Fitting a helical minibinder to a DUF4440 domain protein

A site that mixes nonpolar side chains, charged groups and exposed loop backbone poses a chemical dilemma. Covering the nonpolar parts is rewarding, but each polar group buried along the way gives up water and needs a new partner. This was the problem presented by the target, a DUF4440 domain-containing protein from Mycobacteriales.

Target sequence: MRRVSSREHAPSSARPTAGISDADTATTVEIEALFRTLESALEAKDAAAFDQPFTEDVVFVTPAGAIFRGWDELHGYHRKRLGDGPDARAHFELLSLRLLTPEHAVVTVEQTLHTAEFSVANRGTWVLLERNKKWWACSVHNTNIAGSVEA

Starting minibinder, 68 residues: MSEELSKQEILDRVSQALNSPDSDAEEIAEKLREILENNSSEAQRIIRAFLYYYGDNADELLELIEEE

Predicted complex (target, then binder):
Amino acid sequence: MRRVSSREHAPSSARPTAGISDADTATTVEIEALFRTLESALEAKDAAAFDQPFTEDVVFVTPAGAIFRGWDELHGYHRKRLGDGPDARAHFELLSLRLLTPEHAVVTVEQTLHTAEFSVANRGTWVLLERNKKWWACSVHNTNIAGSVEA
Amino acid sequence: MSEELSKQEILDRVSQALNSPDSDAEEIAEKLREILENNSSEAQRIIRAFLYYYGDNADELLELIEEE
Repeated sequence: MRRVSSREHAPSSARPTAGISDADTATTVEIEALFRTLESALEAKDAAAFDQPFTEDVVFVTPAGAIFRGWDELHGYHRKRLGDGPDARAHFELLSLRLLTPEHAVVTVEQTLHTAEFSVANRGTWVLLERNKKWWACSVHNTNIAGSVEA
Repeated sequence: MSEELSKQEILDRVSQALNSPDSDAEEIAEKLREILENNSSEAQRIIRAFLYYYGDNADELLELIEEE
């Protein structure tokens, strides 16, 4: 007989959940607004605005695997990418959002980027922290989605 | 009429070149030059745009492409 559910028998050391609670509507709206700001900054080619929500000690891994440590390194990279790249639009879709503590969130994000010539997508894990009623990104790890390049 | 690649064919070949696991920047640049040899300024524009948004070393690759 096939098991109906393997979760019906909890062992004495039951597997924990990572989240402490679902994010409420206000928190979800605030985190969504962070990503809407990134979209607007990218379209405007405004690296200062794009980089504003990253912490001083951010660690950022690009979709191609380069790593930048600290706000200054990341900002240098974004100034060049946005300054030298063609016009583009980005959309960030939040695939999941989990609060690890009231002040720490892990978000899975799909970023789709459109230029006049093509679109391409990546997925990333974003670690956010809340400080003084503002959400900041302190760690980002992205990866390109194979086969997502579309003319 | 030249044997120009379509936009999708250009993007596929550029993506394939950038994802080559054993290629260094010079080998990638050689593949990109081959795409450019038989294609219009459209191919050059597409490759430049793609390198800045898909990869991390656009300046190095663009410089290497111009060396030859």

All structures here were predicted, and every binding change reflects how a model scored the interface, with nothing measured.

In the starting design, the binder's third helix laid A49, F50, Y53 and Y54 across a nonpolar patch that included the target's P86, L113, F118, V120 and V149. The binder's first helix met the target's C-terminal tail, and its K7 and R45 formed salt bridges with the target's E117. Each mutant was built on the current lead, initially this design, and compared with it.

The I46L mutant was level with the lead by the score. In the binder's third helix, isoleucine and leucine both rested against the target's E117. Moving the branch point of the side chain apparently mattered little here, and I46 was kept.

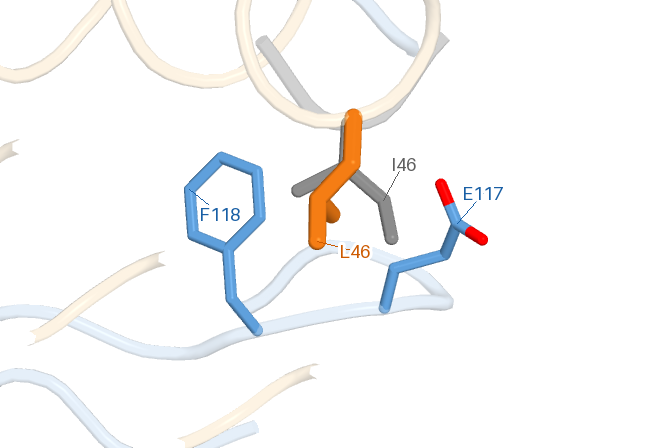
I46L near the target's E117 and F118, with the old side chain gray, the new one orange and target residues blue. Dashes in these pictures mark polar contacts in a single prediction; the text follows the consensus of the predictions, so the two can differ.

R45Q left computed binding about where it was. Glutamine gave up the arginine's salt bridge with the target's E117 and found no lasting replacement. That ion pair therefore seemed dispensable, perhaps because water competes well for charges at the edge of an interface. The lead was unchanged.

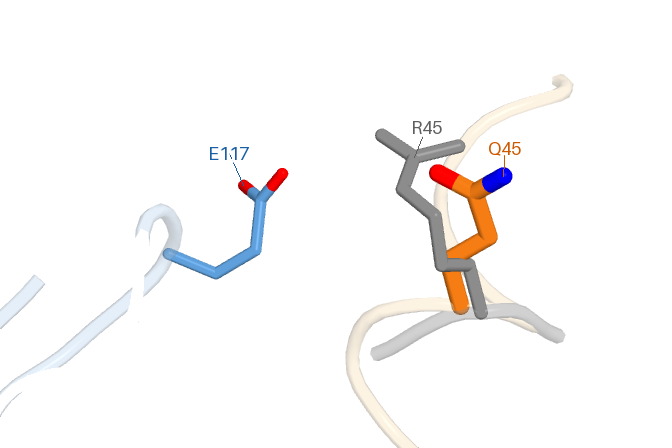
R45Q beside the target's E117.

Y53Q was computed to be unfavorable. The binder's tyrosine had lain among the target's R81, G85, P86, A88, L113 and T115 and hydrogen bonded to the backbone of P86. With glutamine, the model could not place the binder reliably, so its new contacts were unknown. A flexible polar amide was probably a poor occupant for this largely nonpolar pocket, and the substitution was dropped.

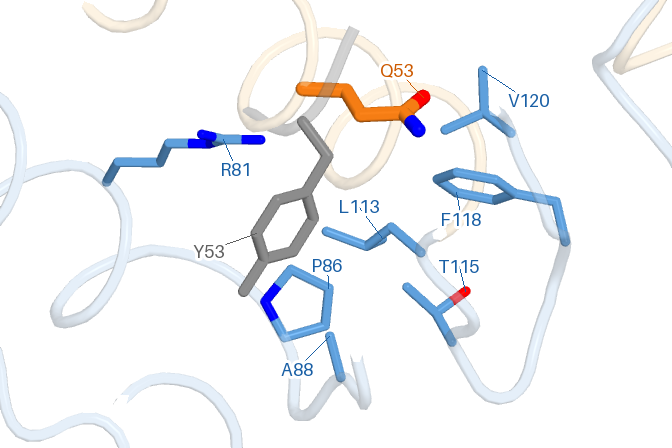
Y53Q, overlaid on the earlier design's pose, with the target's R81, P86, A88, L113, T115, F118 and V120.

R48K made no appreciable difference to the score. Neither arginine nor lysine at this third-helix position engaged the target consistently, and the exchange preserved the positive charge. The lead retained R48.

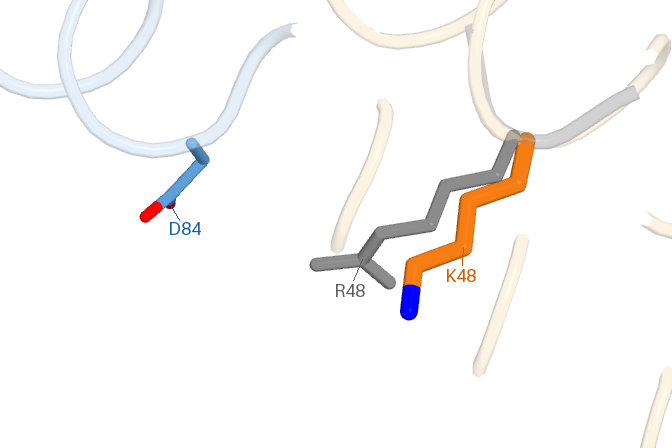
R48K near the target's D84.

Q8M was computed to be neutral. Glutamine in the binder's first helix had hydrogen bonded to the backbone of the target's V149 and A151, whereas methionine lay against E150 and A151. The backbone hydrogen bond from the binder's Y53 to the target's R81 also disappeared. Nonpolar contact may have offset the lost polar bonds, but Q8 stayed.

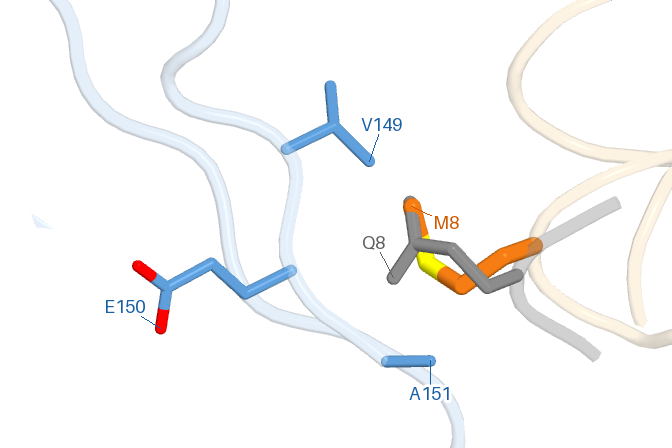
Q8M with the target's V149, E150 and A151.

S15E was expected to enhance affinity and became the current lead. The first-helix serine had no persistent partner, and the longer glutamate only grazed the target's G147 and V149. More happened along the binder's third helix: R48 bonded to the backbone of the target's D84, A49 reached F118 and Y52 reached P86, although Y53 lost its backbone bond to R81. The glutamate's own contacts hardly explained the gain, which may have come from a small shift in how the binder sat.

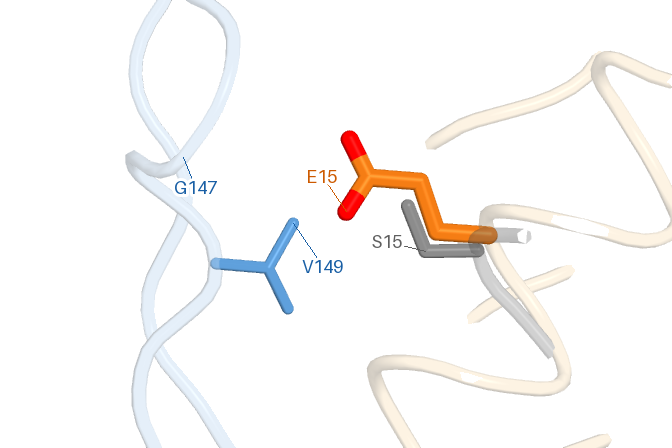
S15E near the target's G147 and V149.

With L11F, computed binding went down. Phenylalanine in the first helix touched the same target residues as leucine, namely F118, V149 and A151. The binder's E15 and F50 gained contacts, while K7 lost its packing and backbone bond with the target's E117, and R48 its bond to D84. These mixed changes gave no clear cause, though the rigid ring may have fitted less comfortably than leucine. L11 was retained.

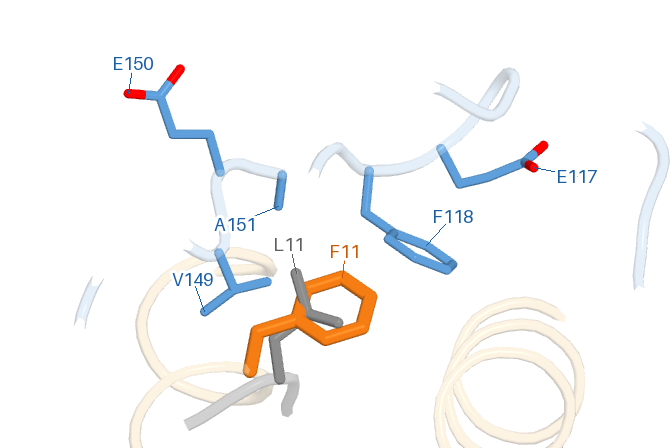
L11F among the target's E117, F118, V149, E150 and A151.

The double mutant K7N/Q8I was inferior by the score and was discarded. The shorter, uncharged asparagine lost all of the lysine's interactions with the target's E117 and merely brushed A151. Isoleucine touched A151 too, but its side chain could not make the glutamine's hydrogen bonds. The binder's L11 and Y54 also lost contacts with the target's tail. A looser hold around the first helix was a plausible cause, although neither substitution could be blamed individually.

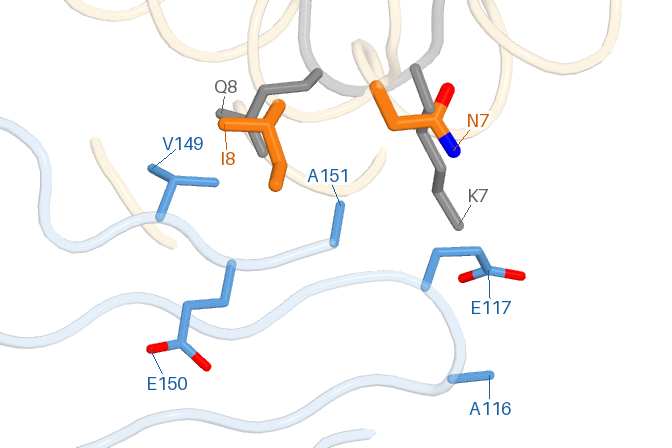
K7N/Q8I with the target's A116, E117, V149, E150 and A151.

Y52F was predicted to bind about as well as the lead, which stayed in place. Both rings, projecting from the third helix, covered the target's D84, G85 and P86, and both residues bonded through their backbone to R81. Some first-helix contacts shifted, but the tyrosine hydroxyl appeared to contribute little.

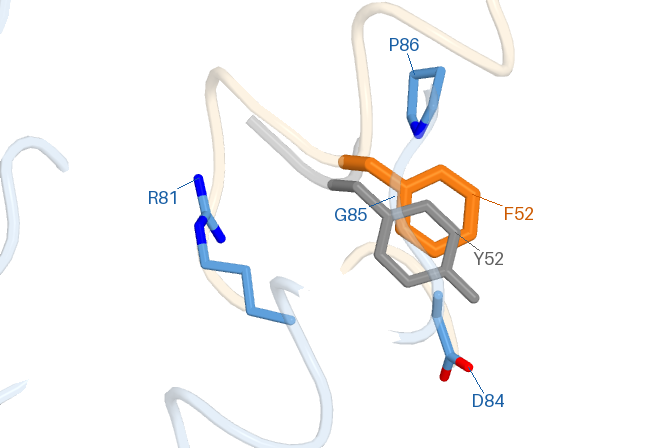
Y52F against the target's R81, D84, G85 and P86.

R45K/Y52L was expected to reduce affinity and was not adopted. It replaced both the arginine paired with the target's E117 and the ring covering its D84 to P86 segment, and no dependable binding pose emerged. Since position 45 had tolerated glutamine and position 52 phenylalanine, loss of the flat ring was the likelier cause, but the paired change could not establish this.

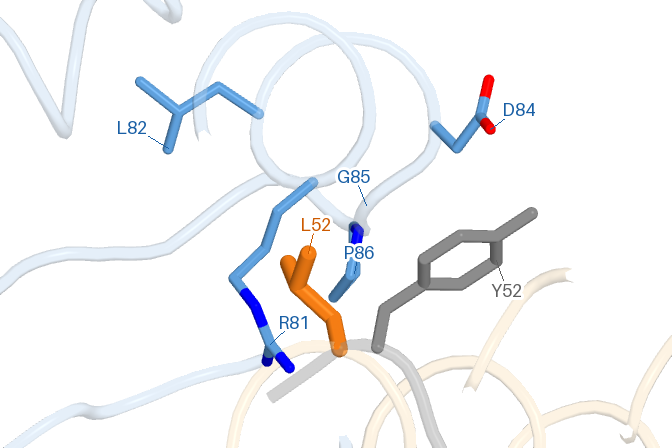
The Y52L substitution with the target's R81, L82, D84, G85 and P86.

For Y53I, computed binding went up sharply, making it the current lead. Isoleucine gave up the tyrosine's hydrogen bond to the target's P86 and its packing with R81, G85 and A88. It kept contact with P86, L113 and T115, added F118, and restored the backbone hydrogen bond to R81. Taken with the glutamine result, this suggested that the pocket preferred a compact nonpolar side chain, and that being smaller than tyrosine was not enough.

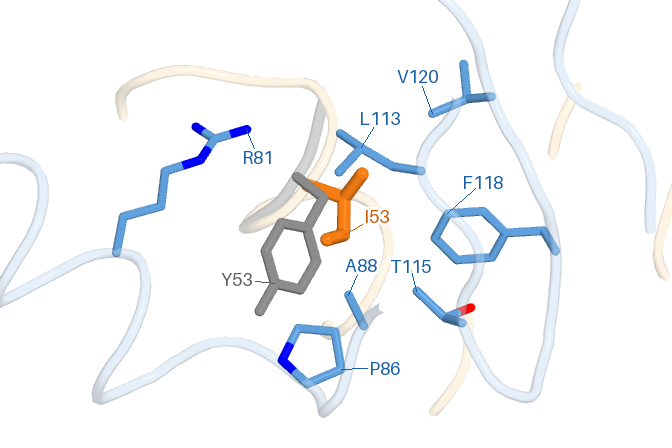
Y53I among the target's R81, P86, A88, L113, T115, F118 and V120.

R45K/I53L was computed to be strongly unfavorable and was rejected. Lysine made only glancing contact with the target's E117, without the salt bridge. Leucine touched the target's P86, A88 and F118 but no longer L113 or T115. Despite some new contacts elsewhere, the binder's Y52 and D56 lost hydrogen bonds to the target's R81 and Y77, respectively. Isoleucine branches closer to the backbone than leucine and may have fitted the pocket better. However, R45K was never tested alone and could have shared responsibility.

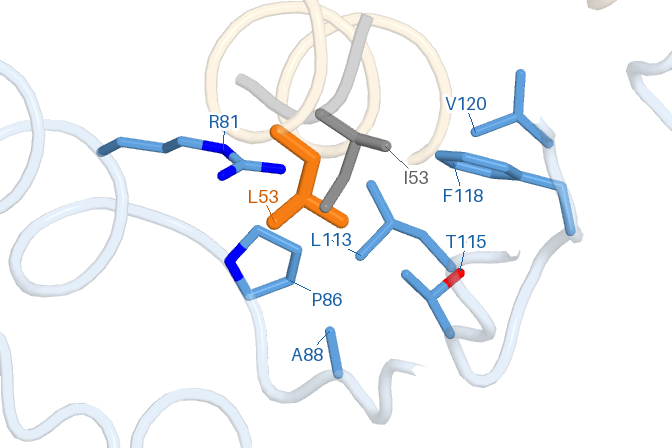
The I53L substitution with the target's R81, P86, A88, L113, T115, F118 and V120.

R48N had essentially no effect on predicted affinity. The binder's arginine had only skimmed the target's D84 in this lead, and asparagine had no regular partner. As with lysine earlier, the position seemed to matter little, and R48 remained.

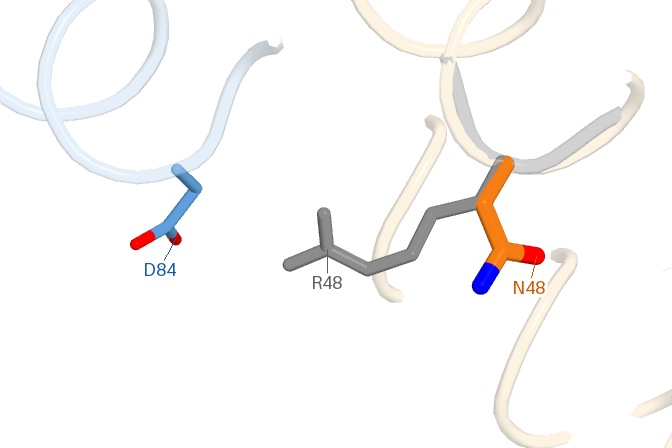
R48N near the target's D84.

R45Y scored on a par with the lead and was not carried forward. Tyrosine leaned against the target's E117 in place of the salt bridge, and the binder's Y54 gained a backbone hydrogen bond to the target's N144. Like glutamine, it suggested that position 45 did not need a positive charge.

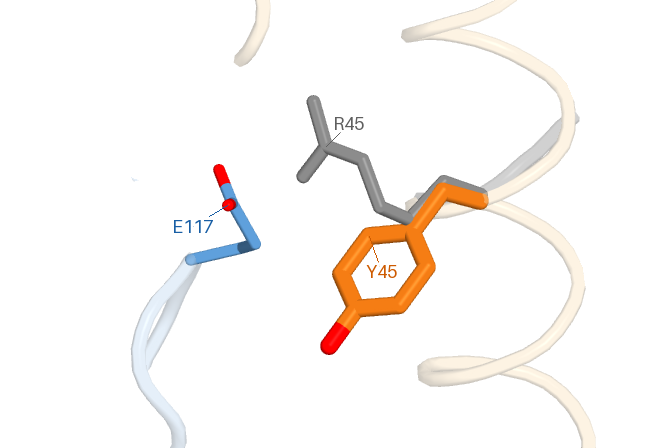
R45Y beside the target's E117.

I46L/A49D was superior by the score and became the current lead. In the third helix, leucine touched the target's F118 as well as E117, while aspartate kept the alanine's contacts with P86 and F118. The binder's K7 and L11 lost contact with the target's A151. Extra coverage of F118 may have helped, but the contacts did not show why an aspartate would suit these nonpolar neighbors. I46L had been neutral in the starting design, so the gain could have come from A49D, the combination or the changed background.

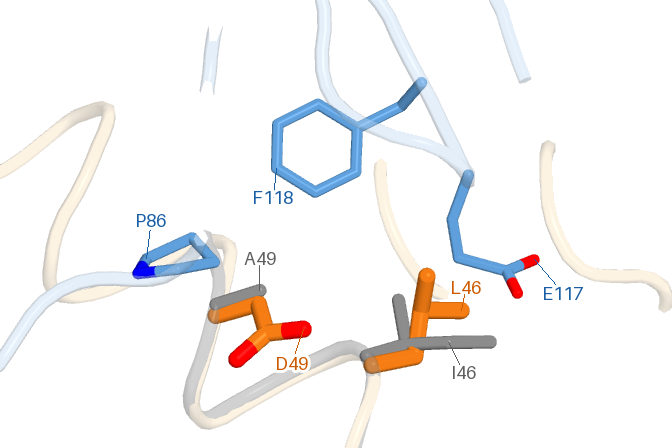
I46L/A49D with the target's P86, E117 and F118.

K7R/D49K/D56V was computed to be favorable and took over as the current lead. Arginine at position 7 rested against the target's E117 without the former salt bridge. Lysine at position 49 formed that bridge instead, keeping contact with P86 but leaving F118. In the loop after the third helix, aspartate had hydrogen bonded to the target's T62, Y77 and the backbone of A66. Valine instead lay against A64 and bonded to Y77 through its own backbone.

Around these substitutions, the binder's G55 and Y54 gained backbone hydrogen bonds to the target's T62 and N144, respectively, while E15 and R48 lost their bonds to target loops. A complementary charge near E117 and a loop that no longer had to bury a carboxylate were both plausible benefits, but no substitution was isolated.

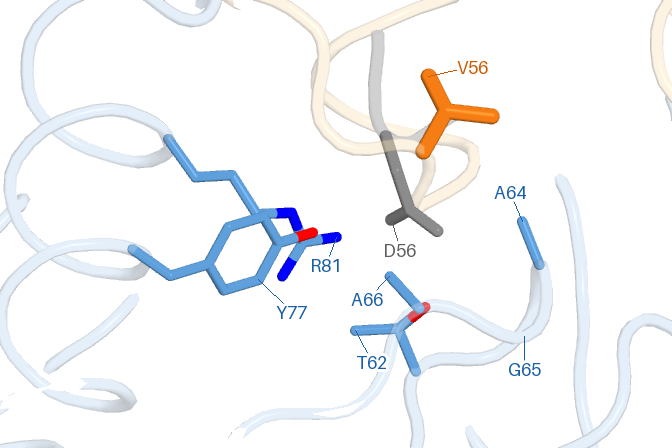
The D56V substitution with the target's T62, A64, G65, A66, Y77 and R81.

D59E left predicted affinity virtually unchanged. In the binder's fourth helix, either acid formed a salt bridge with the target's K80. Glutamate also avoided the aspartate's proximity to the negatively charged D84 of the target, with no evident benefit, so D59 was kept.

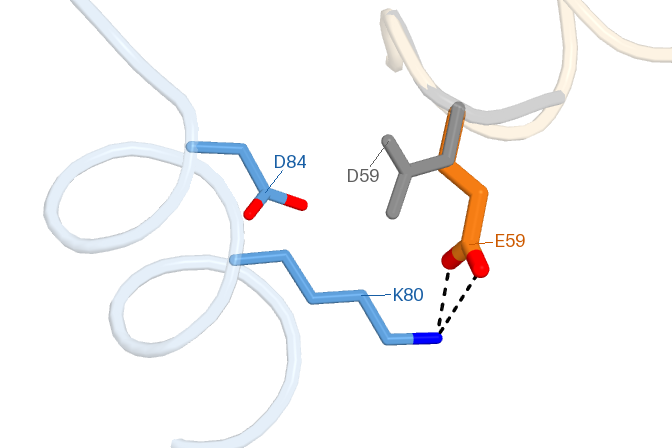
D59E with the target's K80 and D84.

The best design overall carried K7R/S15E/I46L/A49K/Y53I/D56V. It was far superior to the start by the score, and its interface was predicted with confidence.

Final sequence: MSEELSRQEILDRVEQALNSPDSDAEEIAEKLREILENNSSEAQRLIRKFLYIYGVNADELLELIEEE

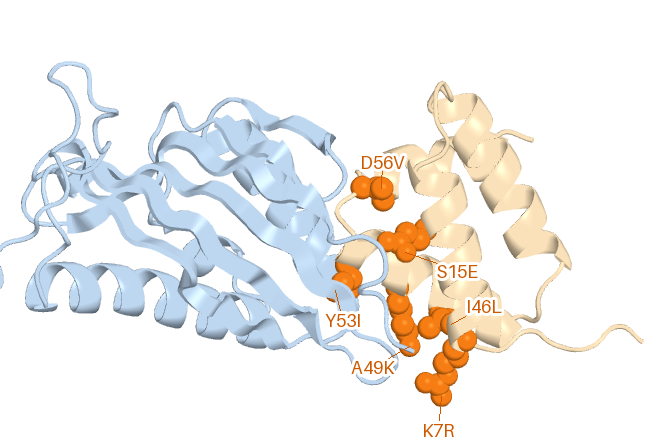
The final complex, with the target pale blue, the binder pale orange and side chains that differ from the start as orange spheres.

For this target, the predictions favored a well-fitted nonpolar core on the binder's third helix. The clearest preference was isoleucine at position 53, against the target's P86, L113, T115 and F118. An aromatic ring at binder position 52 covered the target's D84 and G85, and leucine was preferred to phenylalanine at position 11, beside F118 and V149. The binder's F50 and Y54 completed this core, although neither was varied.

Around the core, the predictions favored glutamate at binder position 15, possibly for indirect reasons. As parts of combinations, they favored leucine at 46, long basic side chains at 7 and 49 near the target's E117, and valine at 56 near its A64. Glutamine or methionine served at binder position 8, and either acid at 59 paired with the target's K80. Positions 45 and 48 tolerated every single substitution tried. The changes to avoid, by these predictions, were glutamine at 53, phenylalanine at 11, the K7N/Q8I pair, and leucine at 52 or 53, at least alongside R45K.